Engineer: The target is a bacterial N-acetyltransferase: MTTTALCLTSRLRLRAFQPADAAAFAAYRAHPEVARFQSWEPYSAEQSAAFVAAQTGASIPAAPGSWVQIAIARPDTDELLGDCALCLNADEPRQAEIGITLAPGQQGQGYATEALRALLSYCFGELGLHRVVAVTDCLNEGSVRLLGRVGMRREAHFRQNIWFKGSWGDEYVFALLREEWPGIAG

The starting minibinder is: MSGKMSRMARLLQEGAEAFAILYDPDSTFLEVDSASRRLAEIFRALRLIQDRRRRFGSGGVSPEQVEEEERDFRLFQRAWREAADEGLLFIQLV

The predicted pose of the binder on its target:
Amino acid sequence: MTTTALCLTSRLRLRAFQPADAAAFAAYRAHPEVARFQSWEPYSAEQSAAFVAAQTGASIPAAPGSWVQIAIARPDTDELLGDCALCLNADEPRQAEIGITLAPGQQGQGYATEALRALLSYCFGELGLHRVVAVTDCLNEGSVRLLGRVGMRREAHFRQNIWFKGSWGDEYVFALLREEWPGIAG
Amino acid sequence: MSGKMSRMARLLQEGAEAFAILYDPDSTFLEVDSASRRLAEIFRALRLIQDRRRRFGSGGVSPEQVEEEERDFRLFQRAWREAADEGLLFIQLV
Repeated sequence: MTTTALCLTSRLRLRAFQPADAAAFAAYRAHPEVARFQSWEPYSAEQSAAFVAAQTGASIPAAPGSWVQIAIARPDTDELLGDCALCLNADEPRQAEIGITLAPGQQGQGYATEALRALLSYCFGELGLHRVVAVTDCLNEGSVRLLGRVGMRREAHFRQNIWFKGSWGDEYVFALLREEWPGIAG
Repeated sequence: MSGKMSRMARLLQEGAEAFAILYDPDSTFLEVDSASRRLAEIFRALRLIQDRRRRFGSGGVSPEQVEEEERDFRLFQRAWREAADEGLLFIQLV
């Protein structure tokens, strides 16, 4: 109720972060299942509060090269369910990278698919972007399935390119072009 | 011809600046988080440039400059591993 929606779906409101989100954000970002494929260290409560405060003042999209997080909330209660992320490419801002994280209790209900489709519609519609990418650990089977489900194509497999949590890991790069997004057809 | 900094050299310079943020005791968590995300993007871009040079040639970059940039990329890779092992990288994967 305290922020304007970036976009609405049948079950979700994508909106700017607000200070009241800090506790929920800290809780799901600290959860071991969420942190497994994220940073080396879970965010502390203090780090989460600072992060949310900075996001409250940030524009969506942020300046090219800078990431912004977008809250995923219930439209009726404003309950924070997770977040997605957007970064316009520093050298070519008609391209962007996206990410998504849902709280563990909110997974398995199609929310991630619904949120990513909304974000992609925003990227290709409102922002008029040419190309959107997402990067995931190859072992993150849920993310791999999710990215395929929203229509993104795997364009790269980086073999043992990232030293992560004490071992070499592989990354996939998925991409989608504006012309491949069915909601843009005029 | 006046020299332009190659894309690889610009990315390597930006990477060095981002690593400096990770190791600066005055850096905020937000600055470290932002630098970490940018470093991951830079690493992938550098690998693509290196792979293209190995397959298709250097695109007009002198052999001396290529050698220098390759050396700097090896230093980047070492710095990445050291930062990761020290718990200084905060990256988000989808």

Analyst: All structures and binding effects here are computed predictions, not measurements.

Engineer: Would the binder's L89Y variant bind more weakly than the starting design, or more strongly?

Analyst: Probably neither; they are predicted roughly equal. This loop leucine rests against target W40, whereas tyrosine only grazes target S39. Binder F90 picks up contact with W40, which may compensate. The starting design remains the parent.

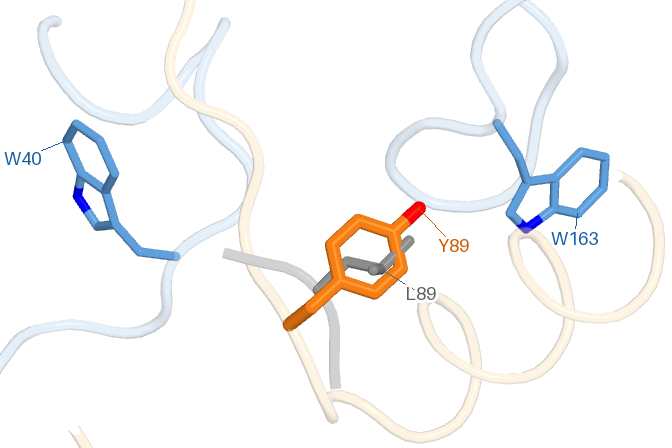
L89Y near target W40 and W163, with the old side chain gray, the new one orange and target residues blue. Throughout, dashed lines are the polar contacts of just the one model drawn; a bond that most other predictions lack is treated as absent in the text.

Engineer: Is the R81P variant predicted to be the better binder?

Analyst: No, predicted far worse. The arginine in helix 3 lies against target W163 and W168, and with proline no reliable binding position emerges. Proline probably both removes that packing and disrupts the helix.

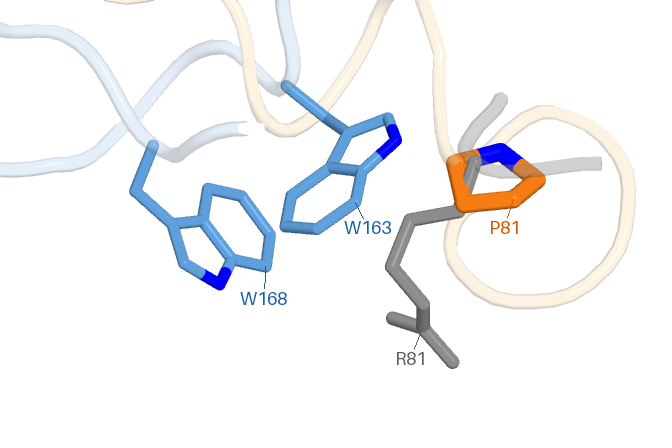
R81P laid onto the parent's pose, beside target W163 and W168.

Engineer: Is binding better after R44E, or not?

Analyst: Not. It's predicted to be far worse. From helix 2, the arginine forms salt bridges with target E97 and E171 and leans on V135 and F158. Glutamate would likely repel those acids, and the variant cannot be placed with confidence.

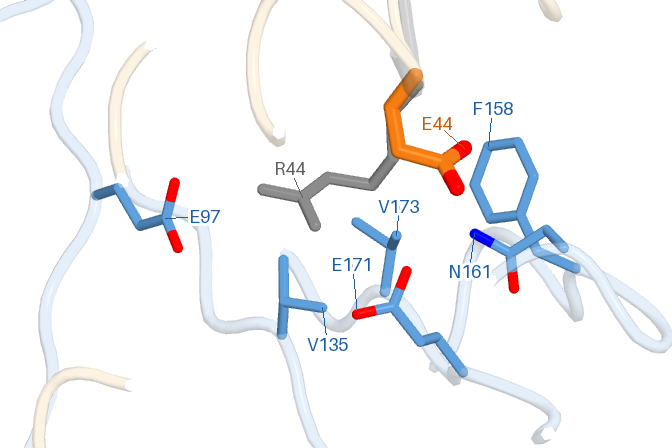
R44E laid onto the parent's pose, near target E97, V135, F158 and E171.

Engineer: Would L89M weaken binding or strengthen it?

Analyst: Probably neither; the predictions are about level. Methionine trades packing against target W40 for a backbone hydrogen bond to target S39, while binder F90 and Q92 take up W40. The loop seems able to rearrange at little cost.

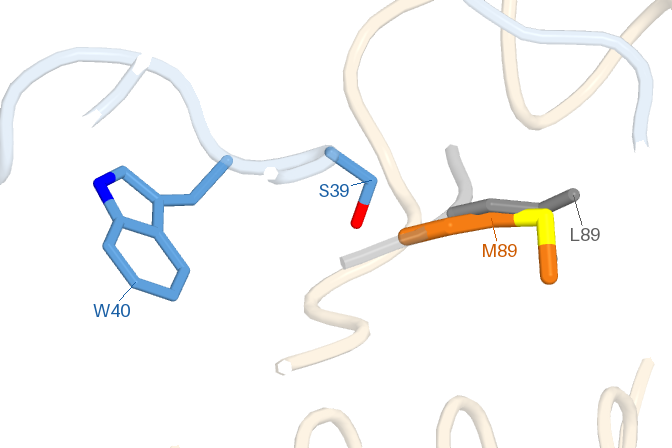
L89M beside target S39 and W40.

Engineer: Is D85E predicted to make the better binder?

Analyst: No, predicted comparable. This longer acid in helix 3 keeps the hydrogen bond to target W163 and adds packing there. Binder A84, L89 and I91 lose touch with target W40, possibly cancelling any gain.

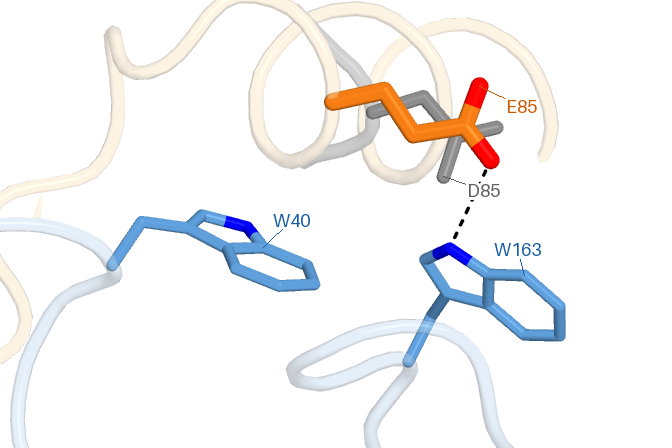
D85E with target W40 and W163.

Engineer: Does binding improve after R44A?

Analyst: No, it's computed to be much worse, with no dependable complex. Alanine is too short to replace arginine against target E97, E171, V135 and F158. It adds no negative charge, so losing the arginine appears damaging in itself.

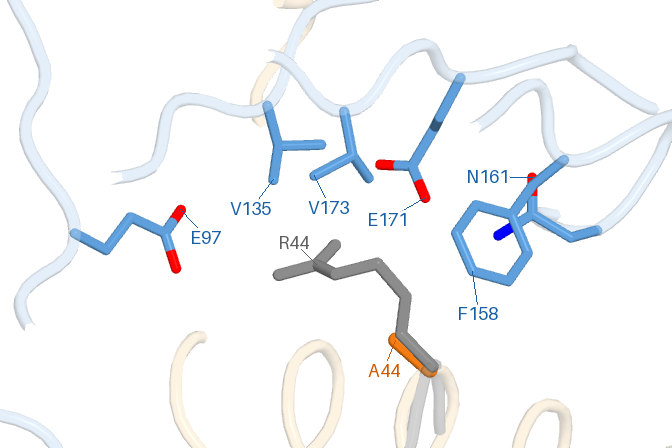
R44A overlaid on the parent's pose, with target E97, V135, F158 and E171.

Engineer: Would the S34Q variant bind more weakly than the parent, or more strongly?

Analyst: More strongly, the prediction says. This serine in helix 2 has no lasting target contact. Glutamine reaches target S66 and W67 and hydrogen-bonds to the W67 backbone, so its extra length probably pays. Binder E41 also gains a hydrogen bond to target W67. This variant becomes the parent.

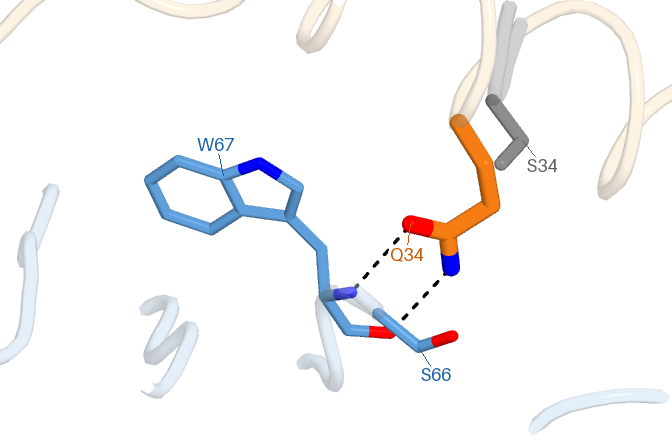
S34Q beside target S66 and W67.

Engineer: Is the L30V variant expected to be the better binder?

Analyst: No, predicted comparable, so leucine stays. From helix 2 it touches target F51 and A54, while the shorter valine keeps only A54. Binder F29 gains contact with target Y43, perhaps offsetting the loss.

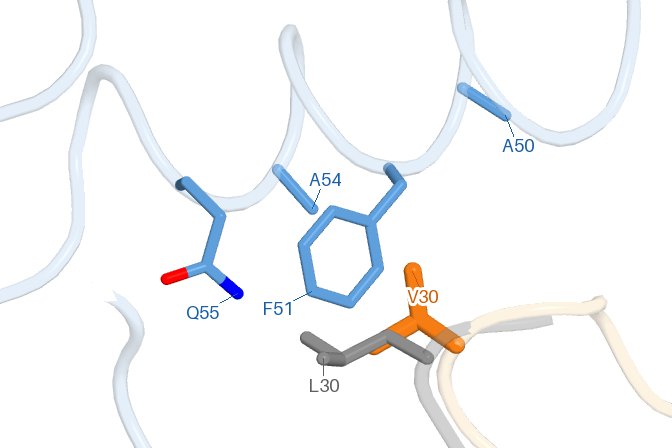
L30V with target A50, F51, A54 and Q55.

Engineer: Is binding better after R44L, or not?

Analyst: Not. It's modelled as far worse, with an uncertain placement. Leucine could in principle cover target V135 and F158, but cannot reproduce the salt bridges to E97 and E171.

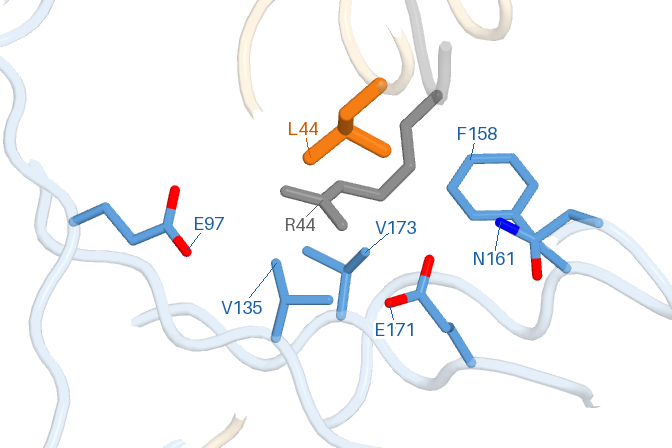
R44L near target E97, V135, F158 and E171.

Engineer: Would F90Y make binding weaker or stronger?

Analyst: Probably neither; it's predicted roughly equal. This loop ring shifts from target Y43 to target W40, suggesting that either aromatic neighbour will serve. The parent keeps phenylalanine.

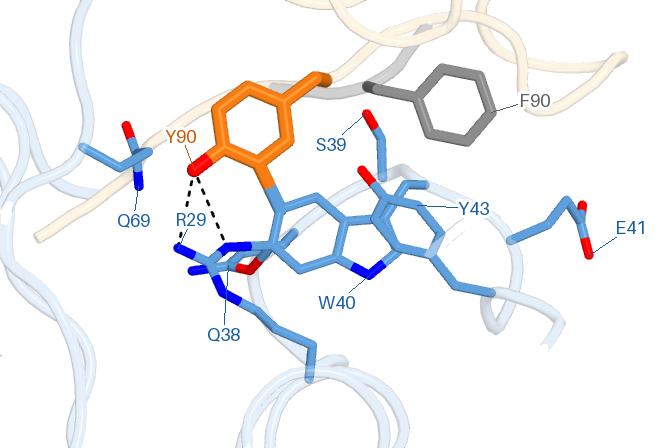
F90Y among target Q38, S39, W40 and Y43.

Engineer: Is the F90A variant predicted to bind better?

Analyst: No, predicted worse. Alanine gives up target Y43 and only brushes S39 and W40. Binder Q92 also loses its hydrogen bonds to target Q69 and T101, so a ring here may help position the loop.

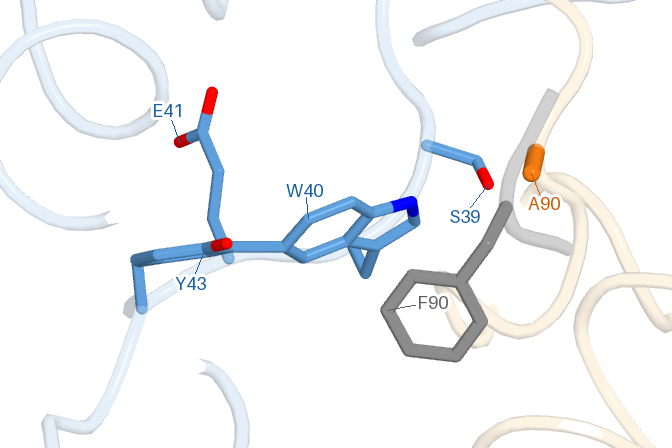
F90A with target S39, W40 and Y43.

Engineer: Is binding better after R44I?

Analyst: No, it's predicted much worse, and no convincing bound arrangement appears. Isoleucine is branched and uncharged, presumably leaving target E97 and E171 without the partner that arginine provides.

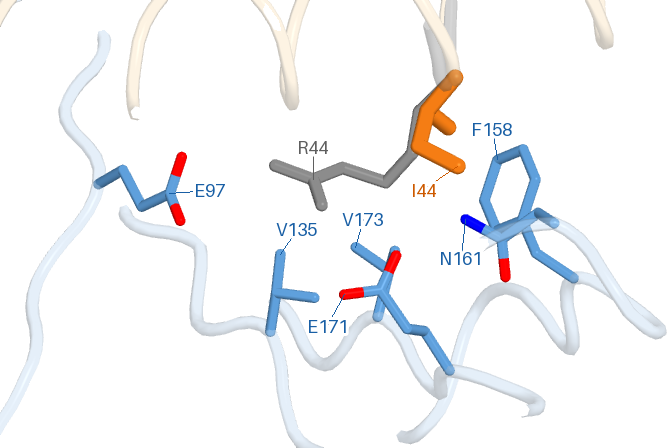
R44I set onto the parent's pose, near target E97, V135, F158 and E171.

Engineer: Would the R37M variant bind more weakly or more strongly?

Analyst: Probably neither; it's computed to be about equal, so arginine stays. In helix 2, methionine keeps the contact with target W67 but loses the hydrogen bond to target Q69. It also removes a positive charge near target R29, which may balance that loss.

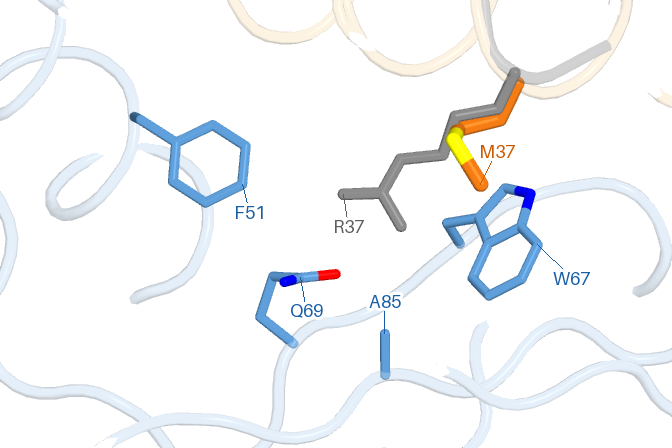
R37M with target F51, W67, Q69 and A85.

Engineer: Is R44F predicted to give the better binder?

Analyst: No, predicted far worse, with no trustworthy placement. A ring might suit target F158, but bulk apparently cannot replace arginine's pairing with target E97 and E171.

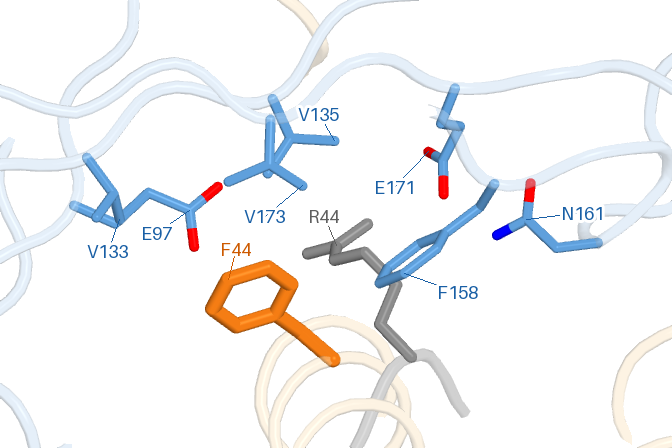
R44F among target E97, V133, V135, F158 and E171.

Engineer: Does R37F improve binding, or not?

Analyst: Not. It's predicted worse. Like methionine, phenylalanine keeps target W67 and loses the bond to Q69. Here, though, binder Q34 also loses its packing against target W67, and binder E41 its hydrogen bond to it. The rigid ring may disturb its neighbours.

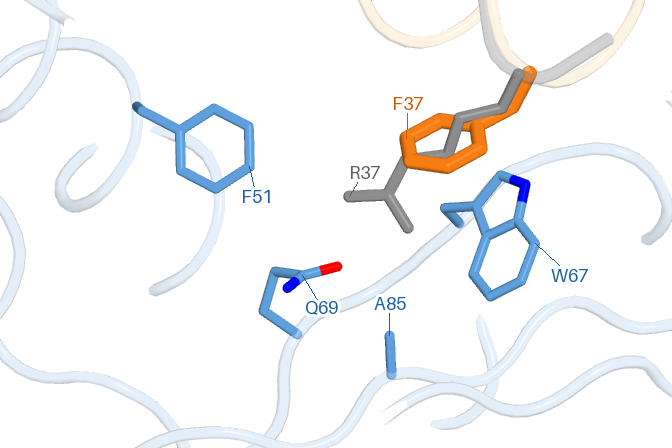
R37F with target F51, W67, Q69 and A85.

Engineer: Would the R47L variant bind more weakly than the parent, or more strongly?

Analyst: More strongly, by prediction. Both side chains reach from helix 2 to target F158, and binder A84 gains contact with target W163. Leucine may suit the nonpolar ring better, though the contacts don't fully explain the gain. R47L joins S34Q in the parent.

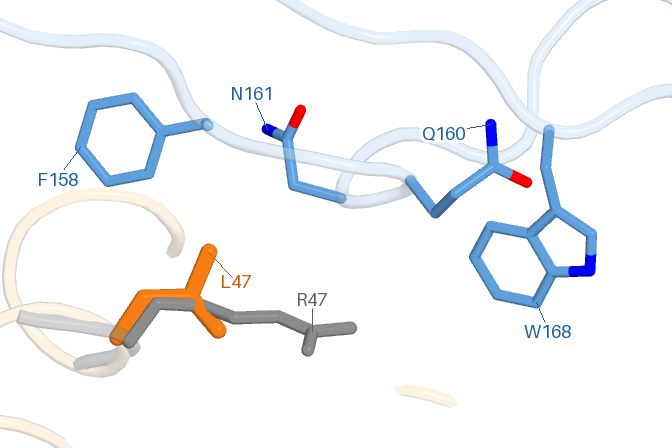
R47L near target F158, Q160, N161 and W168.

Engineer: Is the binder's E41Q variant predicted to do better?

Analyst: Yes, predicted better. This helix 2 glutamate hydrogen-bonds to target W67 but sits near the negative charge of target E97. Neutral glutamine hydrogen-bonds to E97 instead, probably turning repulsion into attraction. The mutation is carried forward.

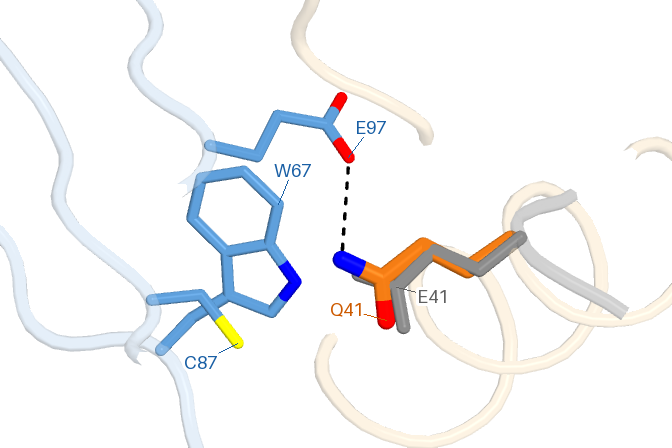
Binder E41Q with target W67, C87 and E97.

Engineer: Is binding better after D33F, or not?

Analyst: Not. It's predicted worse. Phenylalanine in helix 2 keeps aspartate's contact with target F51 but loses its hydrogen bond to target Y43. The L89 variants lose that bond without evident cost, so the ring's bulk or nonpolar character may also matter.

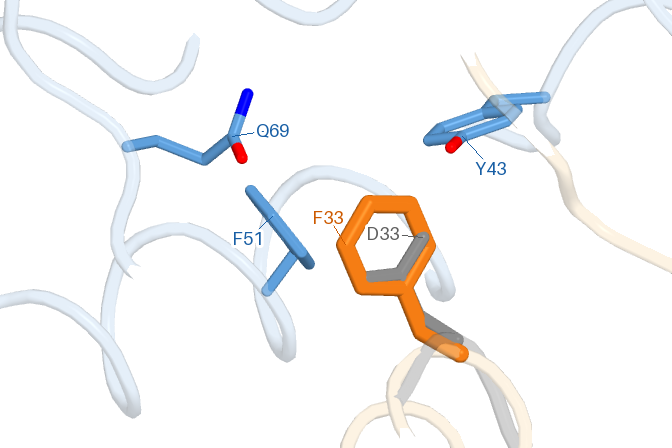
D33F beside target Y43, F51 and Q69.

Engineer: Which design comes out best overall?

Analyst: The variant carrying S34Q, E41Q and R47L, which has a confidently modelled interface and is predicted to bind far better than the start: MSGKMSRMARLLQEGAEAFAILYDPDSTFLEVDQASRRLAQIFRALLLIQDRRRRFGSGGVSPEQVEEEERDFRLFQRAWREAADEGLLFIQLV

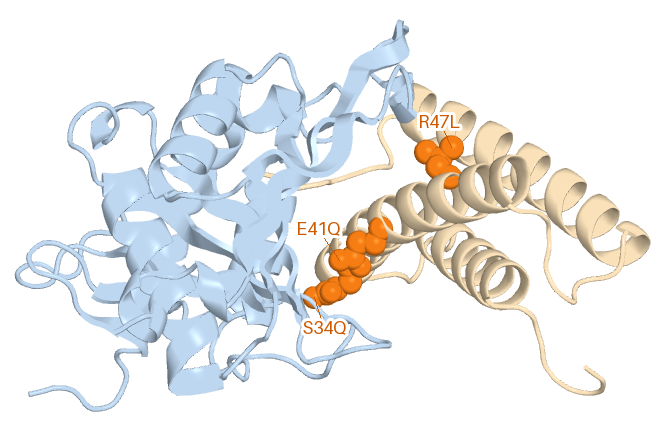
The whole final complex, with the target pale blue, the binder pale orange and the S34Q, E41Q and R47L side chains as orange spheres.

Engineer: What does this target want from a binder?

Analyst: The predictions favor, above all, arginine at binder position 44, facing target E97 and E171. Along the same helix, they favor glutamine at 41 beside target E97, glutamine at 34 to reach the backbone of target W67, and leucine at 47 against target F158. They also favor keeping binder D33, a flexible arginine or methionine at 37, an aromatic ring at 90, and binder R81 against target W163 and W168, although proline is its only comparison.

Binder positions 30, 85 and 89 tolerate the mutations tried. The predictions argue against acids near target E97, replacing binder R44, proline at 81, alanine at 90, and phenylalanine at 33 or 37.